The target is fumarate hydratase from Sphingobacteriaceae, possibly a single domain of it.

Target sequence: MKFKANIYYLLFLGAIFLSACTFNKKEQAGGVDFLQGKWSEDSVENKNQLVSYQQYHITFTCDSFYLNIQTHSSVNLNGGACYDTKEWQEFAKGYYTLVNDTLKLEGNFVNKTYKYKPEGSCYRVGKYEEKFILNDKADGLINIKSLQKGLVHQLIRKEKLVCSSNTNN

Starting minibinder sequence: MDFENMTIKVSRFPSGYYAVIVELPDGLQVLVDSQSPSQTPEEAVRQAIEAVKEAAEEREREAAQ

Co-folded model of the target and the binder:
Amino acid sequence: MKFKANIYYLLFLGAIFLSACTFNKKEQAGGVDFLQGKWSEDSVENKNQLVSYQQYHITFTCDSFYLNIQTHSSVNLNGGACYDTKEWQEFAKGYYTLVNDTLKLEGNFVNKTYKYKPEGSCYRVGKYEEKFILNDKADGLINIKSLQKGLVHQLIRKEKLVCSSNTNN
Amino acid sequence: MDFENMTIKVSRFPSGYYAVIVELPDGLQVLVDSQSPSQTPEEAVRQAIEAVKEAAEEREREAAQ
């Protein structure tokens, strides 16, 4: 009686194990599907009322982000030679998570080729970390609101990307 | 240069950088990110006050043109 029931559980467990073994959640292996792509902030709301503003360009690929922040300022607010121009760019890369509409980017400021940026370089260096509330998820359009700054970035998808980190299928 | 009713918001990021947003009653807004994650909030606010002065001077120059 007990021995025969164990044989049937073995066959049943084998089927369950095969199902569990072959799933790799698309979100975990390839990140969040609707985010995959290159996204740009083409306009800044009320920029005529802003002495300085930032435009975000973000590439999400798999679980990674690549960020370009273009800063515009009508005056040199920071001082020093790095900020003599009224426009400059900053770059960051790292990993993102999306949990209950909270988008978190964690990584480092990098140079314009997304490689190590040494201390003493112009503009921000070291750790980059920012959290956003993601709203208004239409096809090719997202709004993200910075939790620290309260500023909204409207991003338009310029290129859709597919995560191909899974090499076997 | 009139700072009456100025609103100042200071936010620290987990990375250690500060953002300071200053808004005047007429809607002029200045956003200043700190230059260093080790900058104190007092230094960030002082930097933003200087930035507000610069923005006010620039606005006056534009109005004179």

All structures and binding outcomes here come from prediction, and none was checked by experiment.

## Step 1: Y17F

With Y17F applied to the binder's second strand, predicted binding improved. The tyrosine had rested against target F109 and R124 and hydrogen-bonded to the backbone of target V125. Phenylalanine gave up that bond but kept the packing, which suggests that the ring mattered more than the hydroxyl.

Elsewhere, binder K9 gained a hydrogen bond to the target Q148 backbone, binder L28 shifted from target V51 to Q49, and binder Q35 moved its hydrogen bond from the target N78 backbone to Y83. These adjustments may have contributed. Y17F was carried forward.

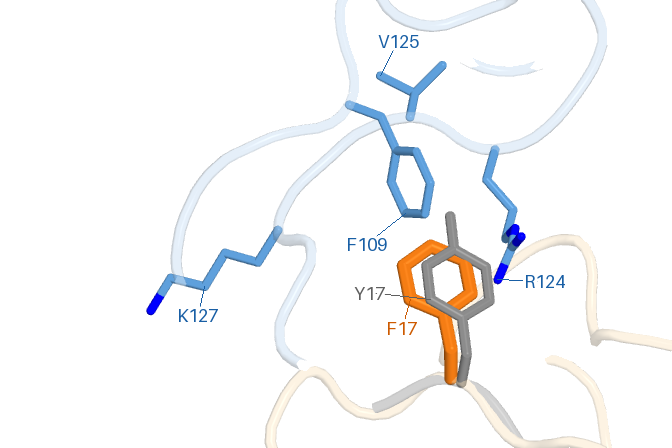
Y17F beside target F109, R124, V125 and K127, with the old side chain in gray, the new one in orange and target residues in blue. The close-ups each come from a single predicted structure, whose polar contacts are dashed; the text counts only contacts that most of the models share.

## Step 2: D33H

D33H, on the third strand, seemed to hurt predicted binding badly. The aspartate had formed salt bridges with target R124 and K149 and a hydrogen bond with target Q54. Histidine kept the backbone bond to target N78 and still touched R124, but lost those side-chain interactions. A mostly neutral ring probably could not replace a carboxylate between positive partners, even though it removed a like-charge encounter with target E90. D33 stayed.

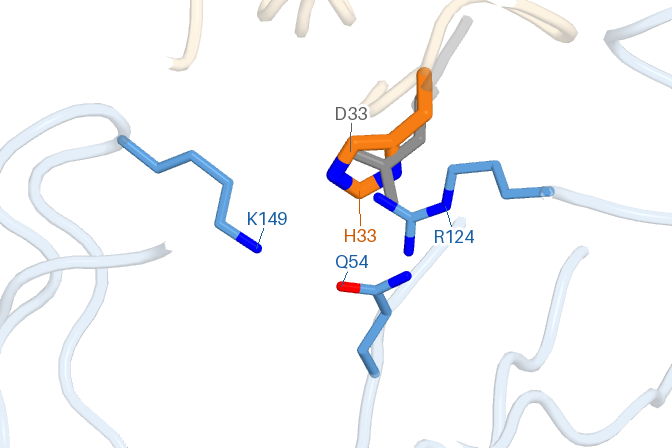
D33H with target Q54, R124 and K149.

## Step 3: L31V and Q35W

L31V and Q35W together were predicted to reduce affinity sharply relative to the best design so far. Binder L31, on the third strand, had lain against target Q54 and L151, its backbone bonded to target S52. Binder Q35, in the following loop, had touched and hydrogen-bonded to target Y83.

The variant could not be placed reliably on the target. Valine has less reach than leucine, and tryptophan is much bulkier than glutamine, so either could have been responsible. Both were dropped.

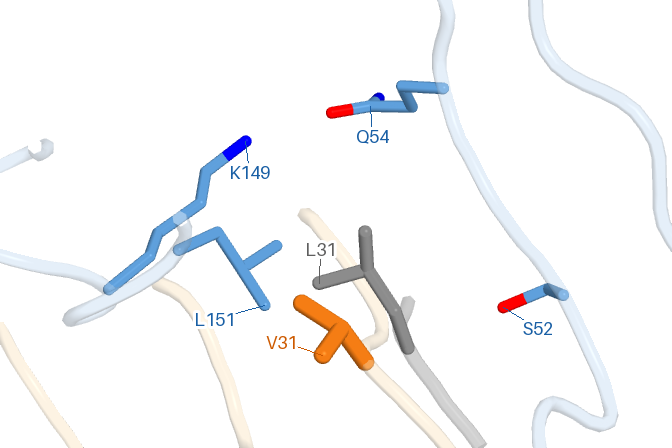
L31V with target S52, Q54, K149 and L151.

## Step 4: I21Y and D26M

For I21Y with D26M, the model gave severely impaired binding. Binder I21, on the second strand, had nestled against target K149 and L151, while the loop residue D26 had made a backbone hydrogen bond to target Q49. No dependable complex emerged. Tyrosine may have crowded a spot suited to isoleucine, or methionine may have altered the loop, but the effects could not be separated. Neither edit was kept.

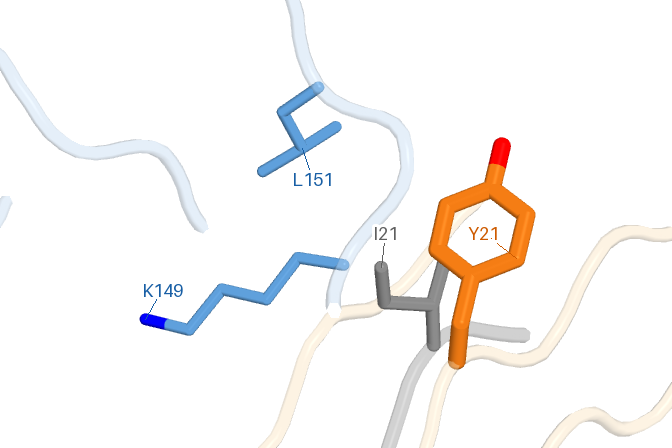
I21Y with target K149 and L151.

## Step 5: I21W and Q35D

According to the prediction, the variant with I21W and Q35D bound far worse than the best design so far. Its position on the target was uncertain, so its contacts could not be read. Tryptophan put another large ring where isoleucine had met target K149 and L151. Aspartate shortened and charged the side chain that had reached target Y83. Either change could have disturbed the fit, and both were set aside.

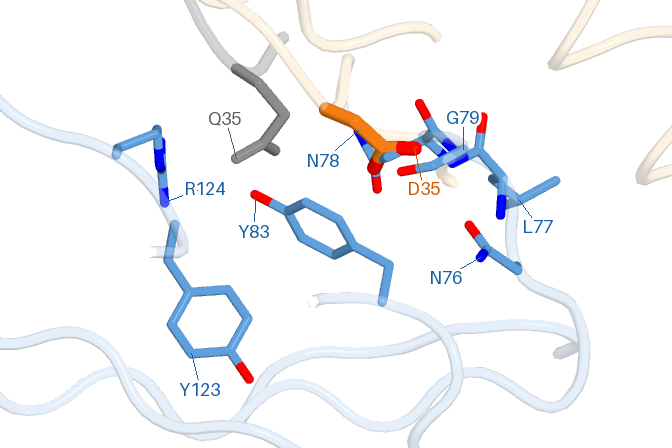
Q35D, with the variant laid onto the earlier design's pose, near target N78, Y83 and R124.

## Step 6: F13L and S15V

With F13L and S15V applied, binding was expected to be much weaker. Binder F13, on the first strand, had spread across target E130, Q148 and K149, and S15, in the next loop, had touched target K127. The model found no convincing arrangement for the variant. Losing the broad aromatic face is a plausible cause, but so is putting a branched, nonpolar residue in the loop. The pair was discarded.

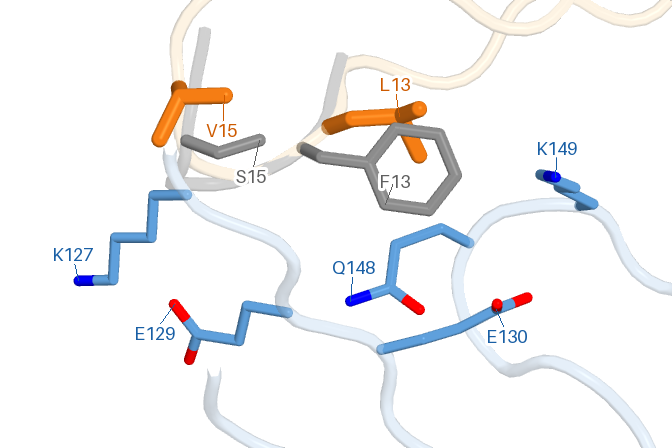
F13L and S15V with target K127, E129, E130, Q148 and K149.

## Step 7: S11H

S11H, on the first strand, appeared very damaging to modelled binding. The serine had sat against target Q148 and hydrogen-bonded to its backbone. With histidine, the binding mode became uncertain. A short hydroxyl can approach a backbone closely, and an imidazole probably could not make the same bond in the same space. S11 was retained.

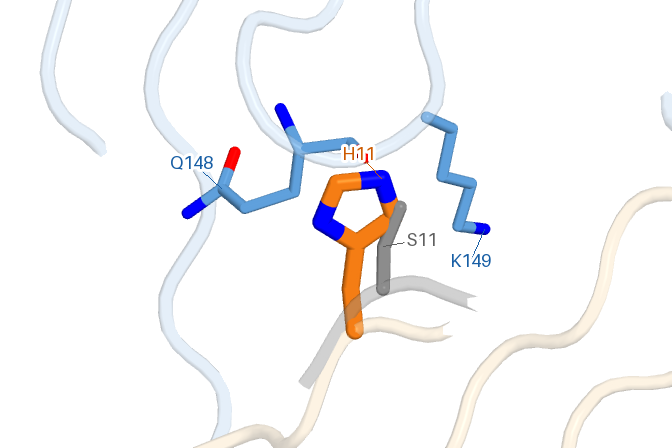
S11H with target Q148 and K149.

## Step 8: F17I

F17I was predicted to lower affinity greatly compared with the best design so far. Phenylalanine had covered target F109 and R124, whereas the isoleucine variant had no well-defined placement. Both tyrosine and phenylalanine had supported this contact, so the site seemed to need more than hydrophobicity. A flat ring can lie against another ring or an arginine in a way a branched chain cannot. F17 stayed.

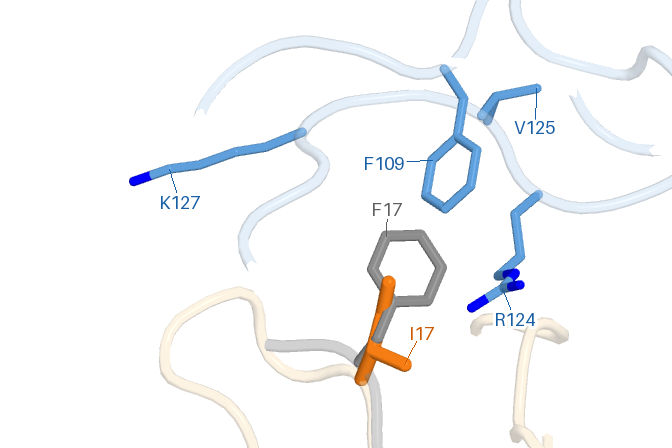
F17I with target F109, R124, V125 and K127.

## Step 9: D33Q

The model returned heavily impaired binding for D33Q. Glutamine can still form hydrogen bonds, but it is longer than aspartate and lacks the charge that had paired with target R124 and K149. This time no trustworthy complex was obtained. Taken with the histidine result, this suggested that polarity alone was insufficient and that the negative charge mattered. The aspartate was kept.

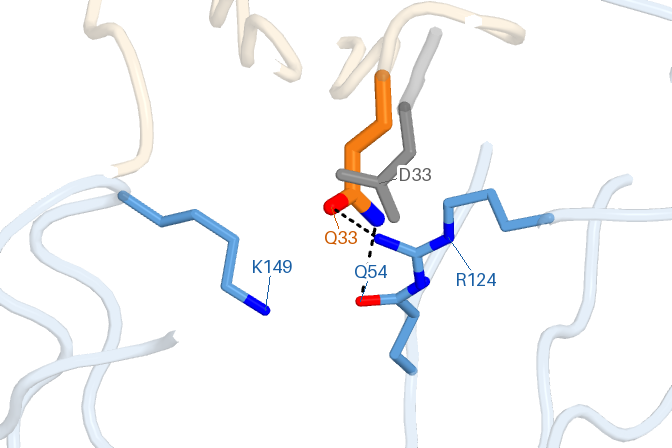
D33Q with target Q54, R124 and K149.

## Step 10: Q35E and R59Y

The variant carrying Q35E and R59Y was predicted to bind far less well than the best design so far. Binder Q35 had hydrogen-bonded to target Y83, while R59, on the binder's helix, had only grazed target Q49. Glutamate preserves glutamine's shape but adds charge and cannot donate a hydrogen bond. That may have mattered, but the complex was too uncertain to interpret, and the helix edit could also have been responsible. Neither went forward.

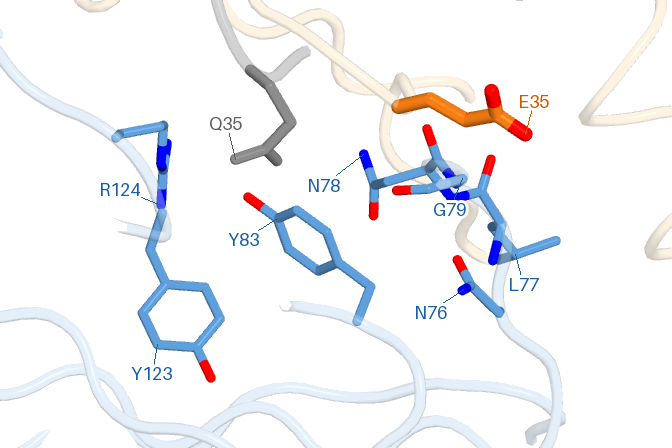
Q35E, with the variant laid onto the earlier design's pose, near target N78, Y83 and R124.

## Step 11: K9E and L31N

With K9E and L31N in place, computed binding fell steeply. Binder K9, on the first strand, had hydrogen-bonded to the backbone of target Q148 and K149, and glutamate cannot donate to backbone carbonyls as lysine can. Asparagine put a polar group where binder L31 had met target Q54 and L151. The model could not settle the variant on the target, leaving both explanations open. Both edits were dropped.

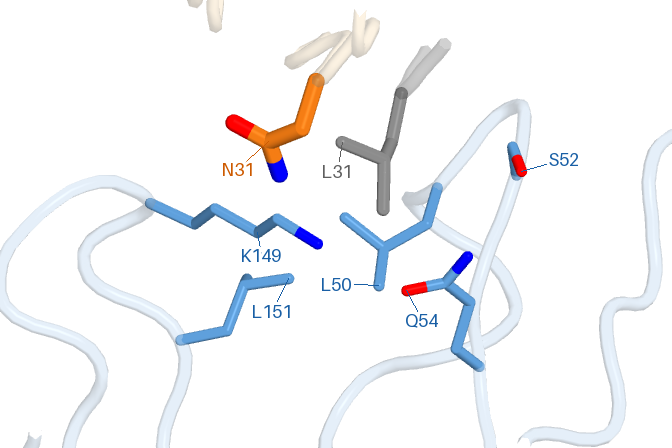
L31N with target L50, S52, Q54, K149 and L151.

## Step 12: V32I and Q47R

V32I together with Q47R seemed to help predicted binding. On the third strand, isoleucine kept valine's contact with target L77, adding a carbon while preserving the branching that suits a strand. On the helix, glutamine had brushed target N76 and L77, and arginine extended that light contact to N78 and G79. Binder Q35 also switched its hydrogen bond from target Y83 back to the N78 backbone.

A snugger fit around target L77 could explain the gain, although neither edit was tested alone. Both joined Y17F in the best design so far.

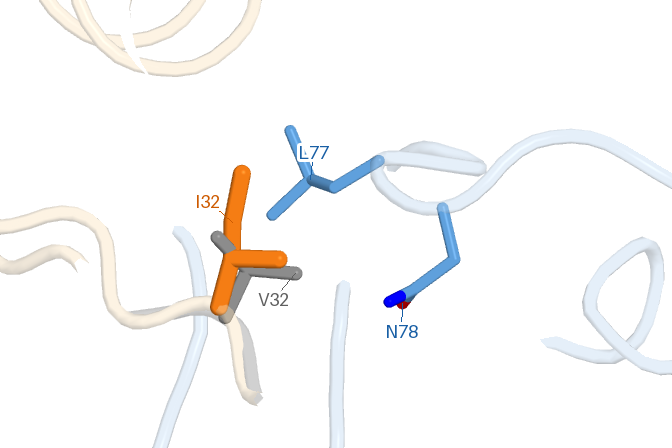
V32I with target L77 and N78.

## Step 13: Q35R

Q35R, compared with the new best design so far, was predicted to cost a great deal of affinity. Glutamine had lain against target N78 and Y83, bonding to the N78 backbone. Arginine instead reached the backbone of target S121 and Y123 and rested against target R124, while binder L31 lost touch with target K149.

The new hydrogen bonds apparently did not make up for leaving the original site, and a positive charge beside R124 may have added to the cost. Since the bulkier and acidic replacements had also appeared only in poorer variants, glutamine's size and neutral amide may both be useful. Q35 remained.

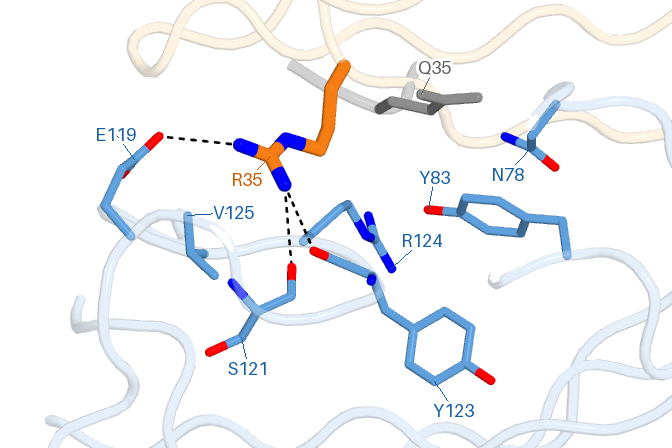
Q35R with target N78, Y83, S121, Y123 and R124.

## Step 14: R12P

For R12P, on the first strand, the model indicated much poorer binding. Arginine and proline each made only glancing contact with target Q148, so the direct contacts explained little. Binder D26 gained a backbone bond to target Q49, and binder L31 lost its contact with target K149. Proline lacks a backbone NH and may have distorted the strand between binder S11 and F13. It was not adopted.

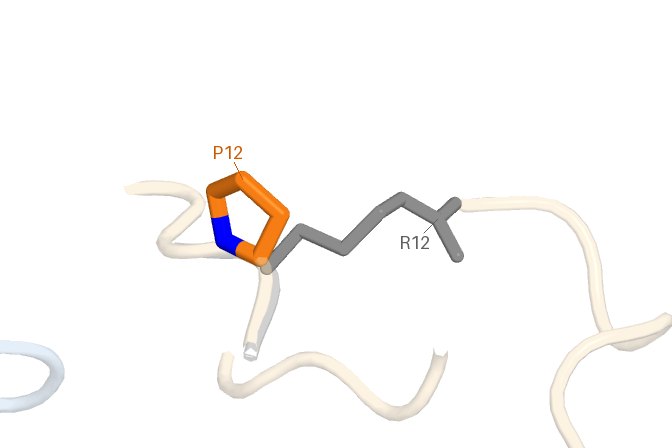
R12P, with no target residue close enough to be drawn.

## Step 15: A19S

According to the prediction, the A19S variant bound less well than the best design so far. Both alanine and serine touched target K149 from the second strand, but with serine, binder L31 no longer reached that lysine. The hydroxyl gained no hydrogen bond to the target, so it may have been an unrewarded polar group against the lysine's hydrocarbon stem. A19 stayed.

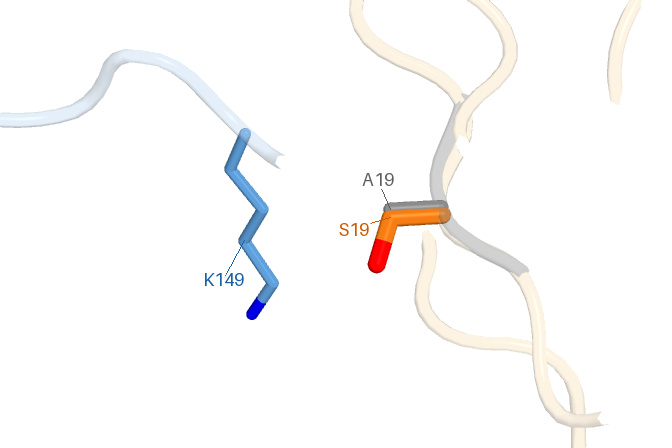
A19S with target K149.

## Step 16: I32L

With I32L applied, predicted binding was greatly reduced. Leucine touched target L77 just as isoleucine had, so the contacts did not account for the drop. Valine and isoleucine both branch right next to the backbone, whereas leucine branches farther out. That difference may have affected the strand or its fit against the target. Isoleucine was retained.

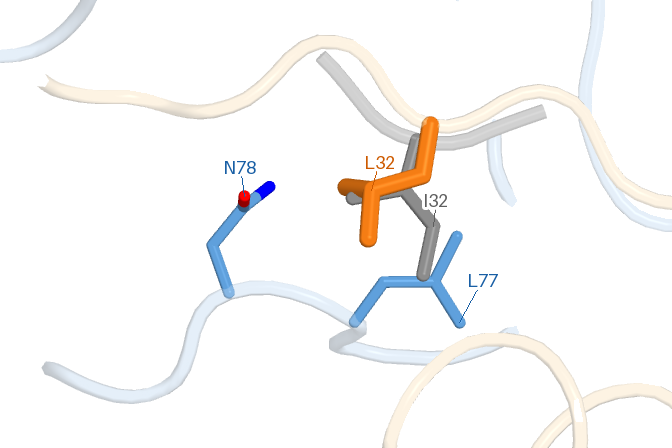
I32L with target L77 and N78.

## Step 17: R12A and I21P

R12A with I21P looked highly detrimental to modelled binding. Binder R12 had scarcely met target Q148, whereas I21 had been seated against target K149 and L151. The variant gave no reliable binding geometry. Proline could have disrupted the second strand, but alanine was not tested alone, and R12 might have a structural role that its contacts did not reveal. Both edits were discarded.

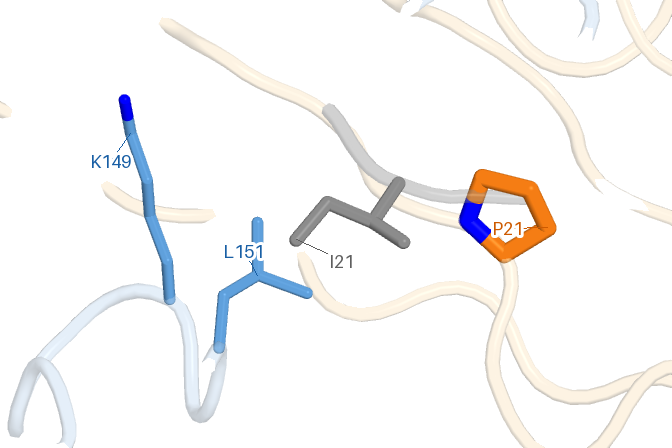
I21P, with the variant laid onto the earlier design's pose, near target K149 and L151.

## Step 18: V30H

V30H was predicted to weaken affinity drastically relative to the best design so far. Valine, on the third strand, had fitted against target V51 and L77, and with histidine the model could not position the binder with any certainty. A larger, polar ring probably suited this hydrophobic patch poorly. V30 was kept.

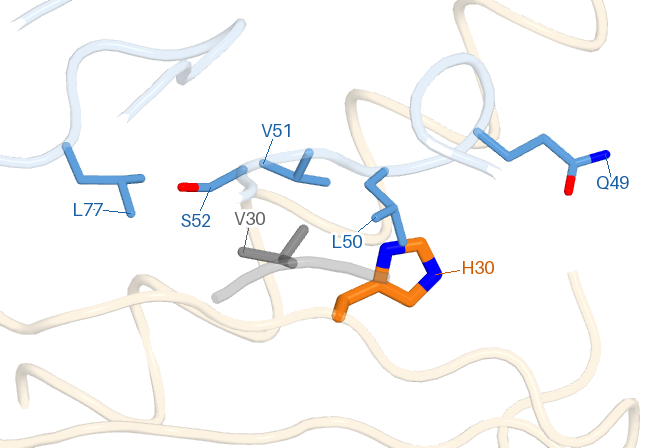
V30H with target Q49, L50, V51, S52 and L77.

## What the predictions favor

The best design overall came from step 12 and carried Y17F, V32I and Q47R. Its interface was modelled with confidence, and its predicted binding was far better than that of the starting design.

Final minibinder sequence: MDFENMTIKVSRFPSGFYAVIVELPDGLQVLIDSQSPSQTPEEAVRRAIEAVKEAAEEREREAAQ

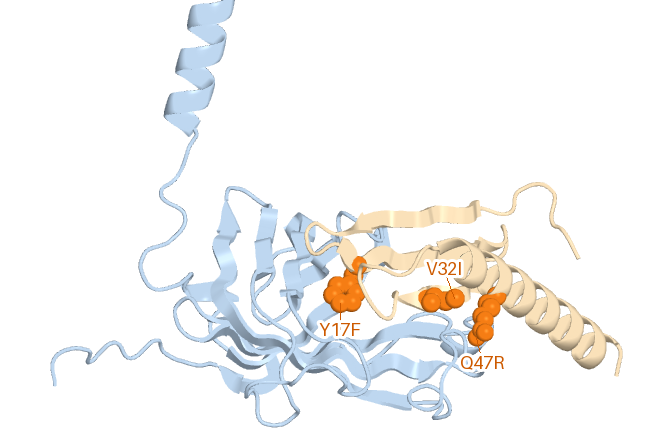
The final complex, with the target in pale blue, the binder in pale orange and side chains that differ from the start as orange spheres.

The predictions favor a binder whose third strand lies along the target, with backbone hydrogen bonds from Q29, L31 and D33 to target V51, S52 and N78. On that strand, they favor valine at 30 against target V51 and L77, a residue branched next to the backbone at 32 against L77, and aspartate at 33 to pair with target R124 and K149.

Around this core, the preferred binder residues are an aromatic at 17 against target F109 and R124, with phenylalanine ahead of tyrosine, a small hydroxyl at 11 for the target Q148 backbone, alanine at 19 against target K149, and glutamine at 35 beside target N78 and Y83. Binder F13, I21 and L31 supply nonpolar contacts around target K149 and are sensible to keep, though they were only changed alongside other edits. R47 was likewise favored only in combination with I32.

The predictions argue against neutralizing binder position 33, removing the ring at 17, putting histidine at 11 or 30, adding a hydroxyl at 19, using leucine at 32 or arginine at 35, and introducing proline into the strands.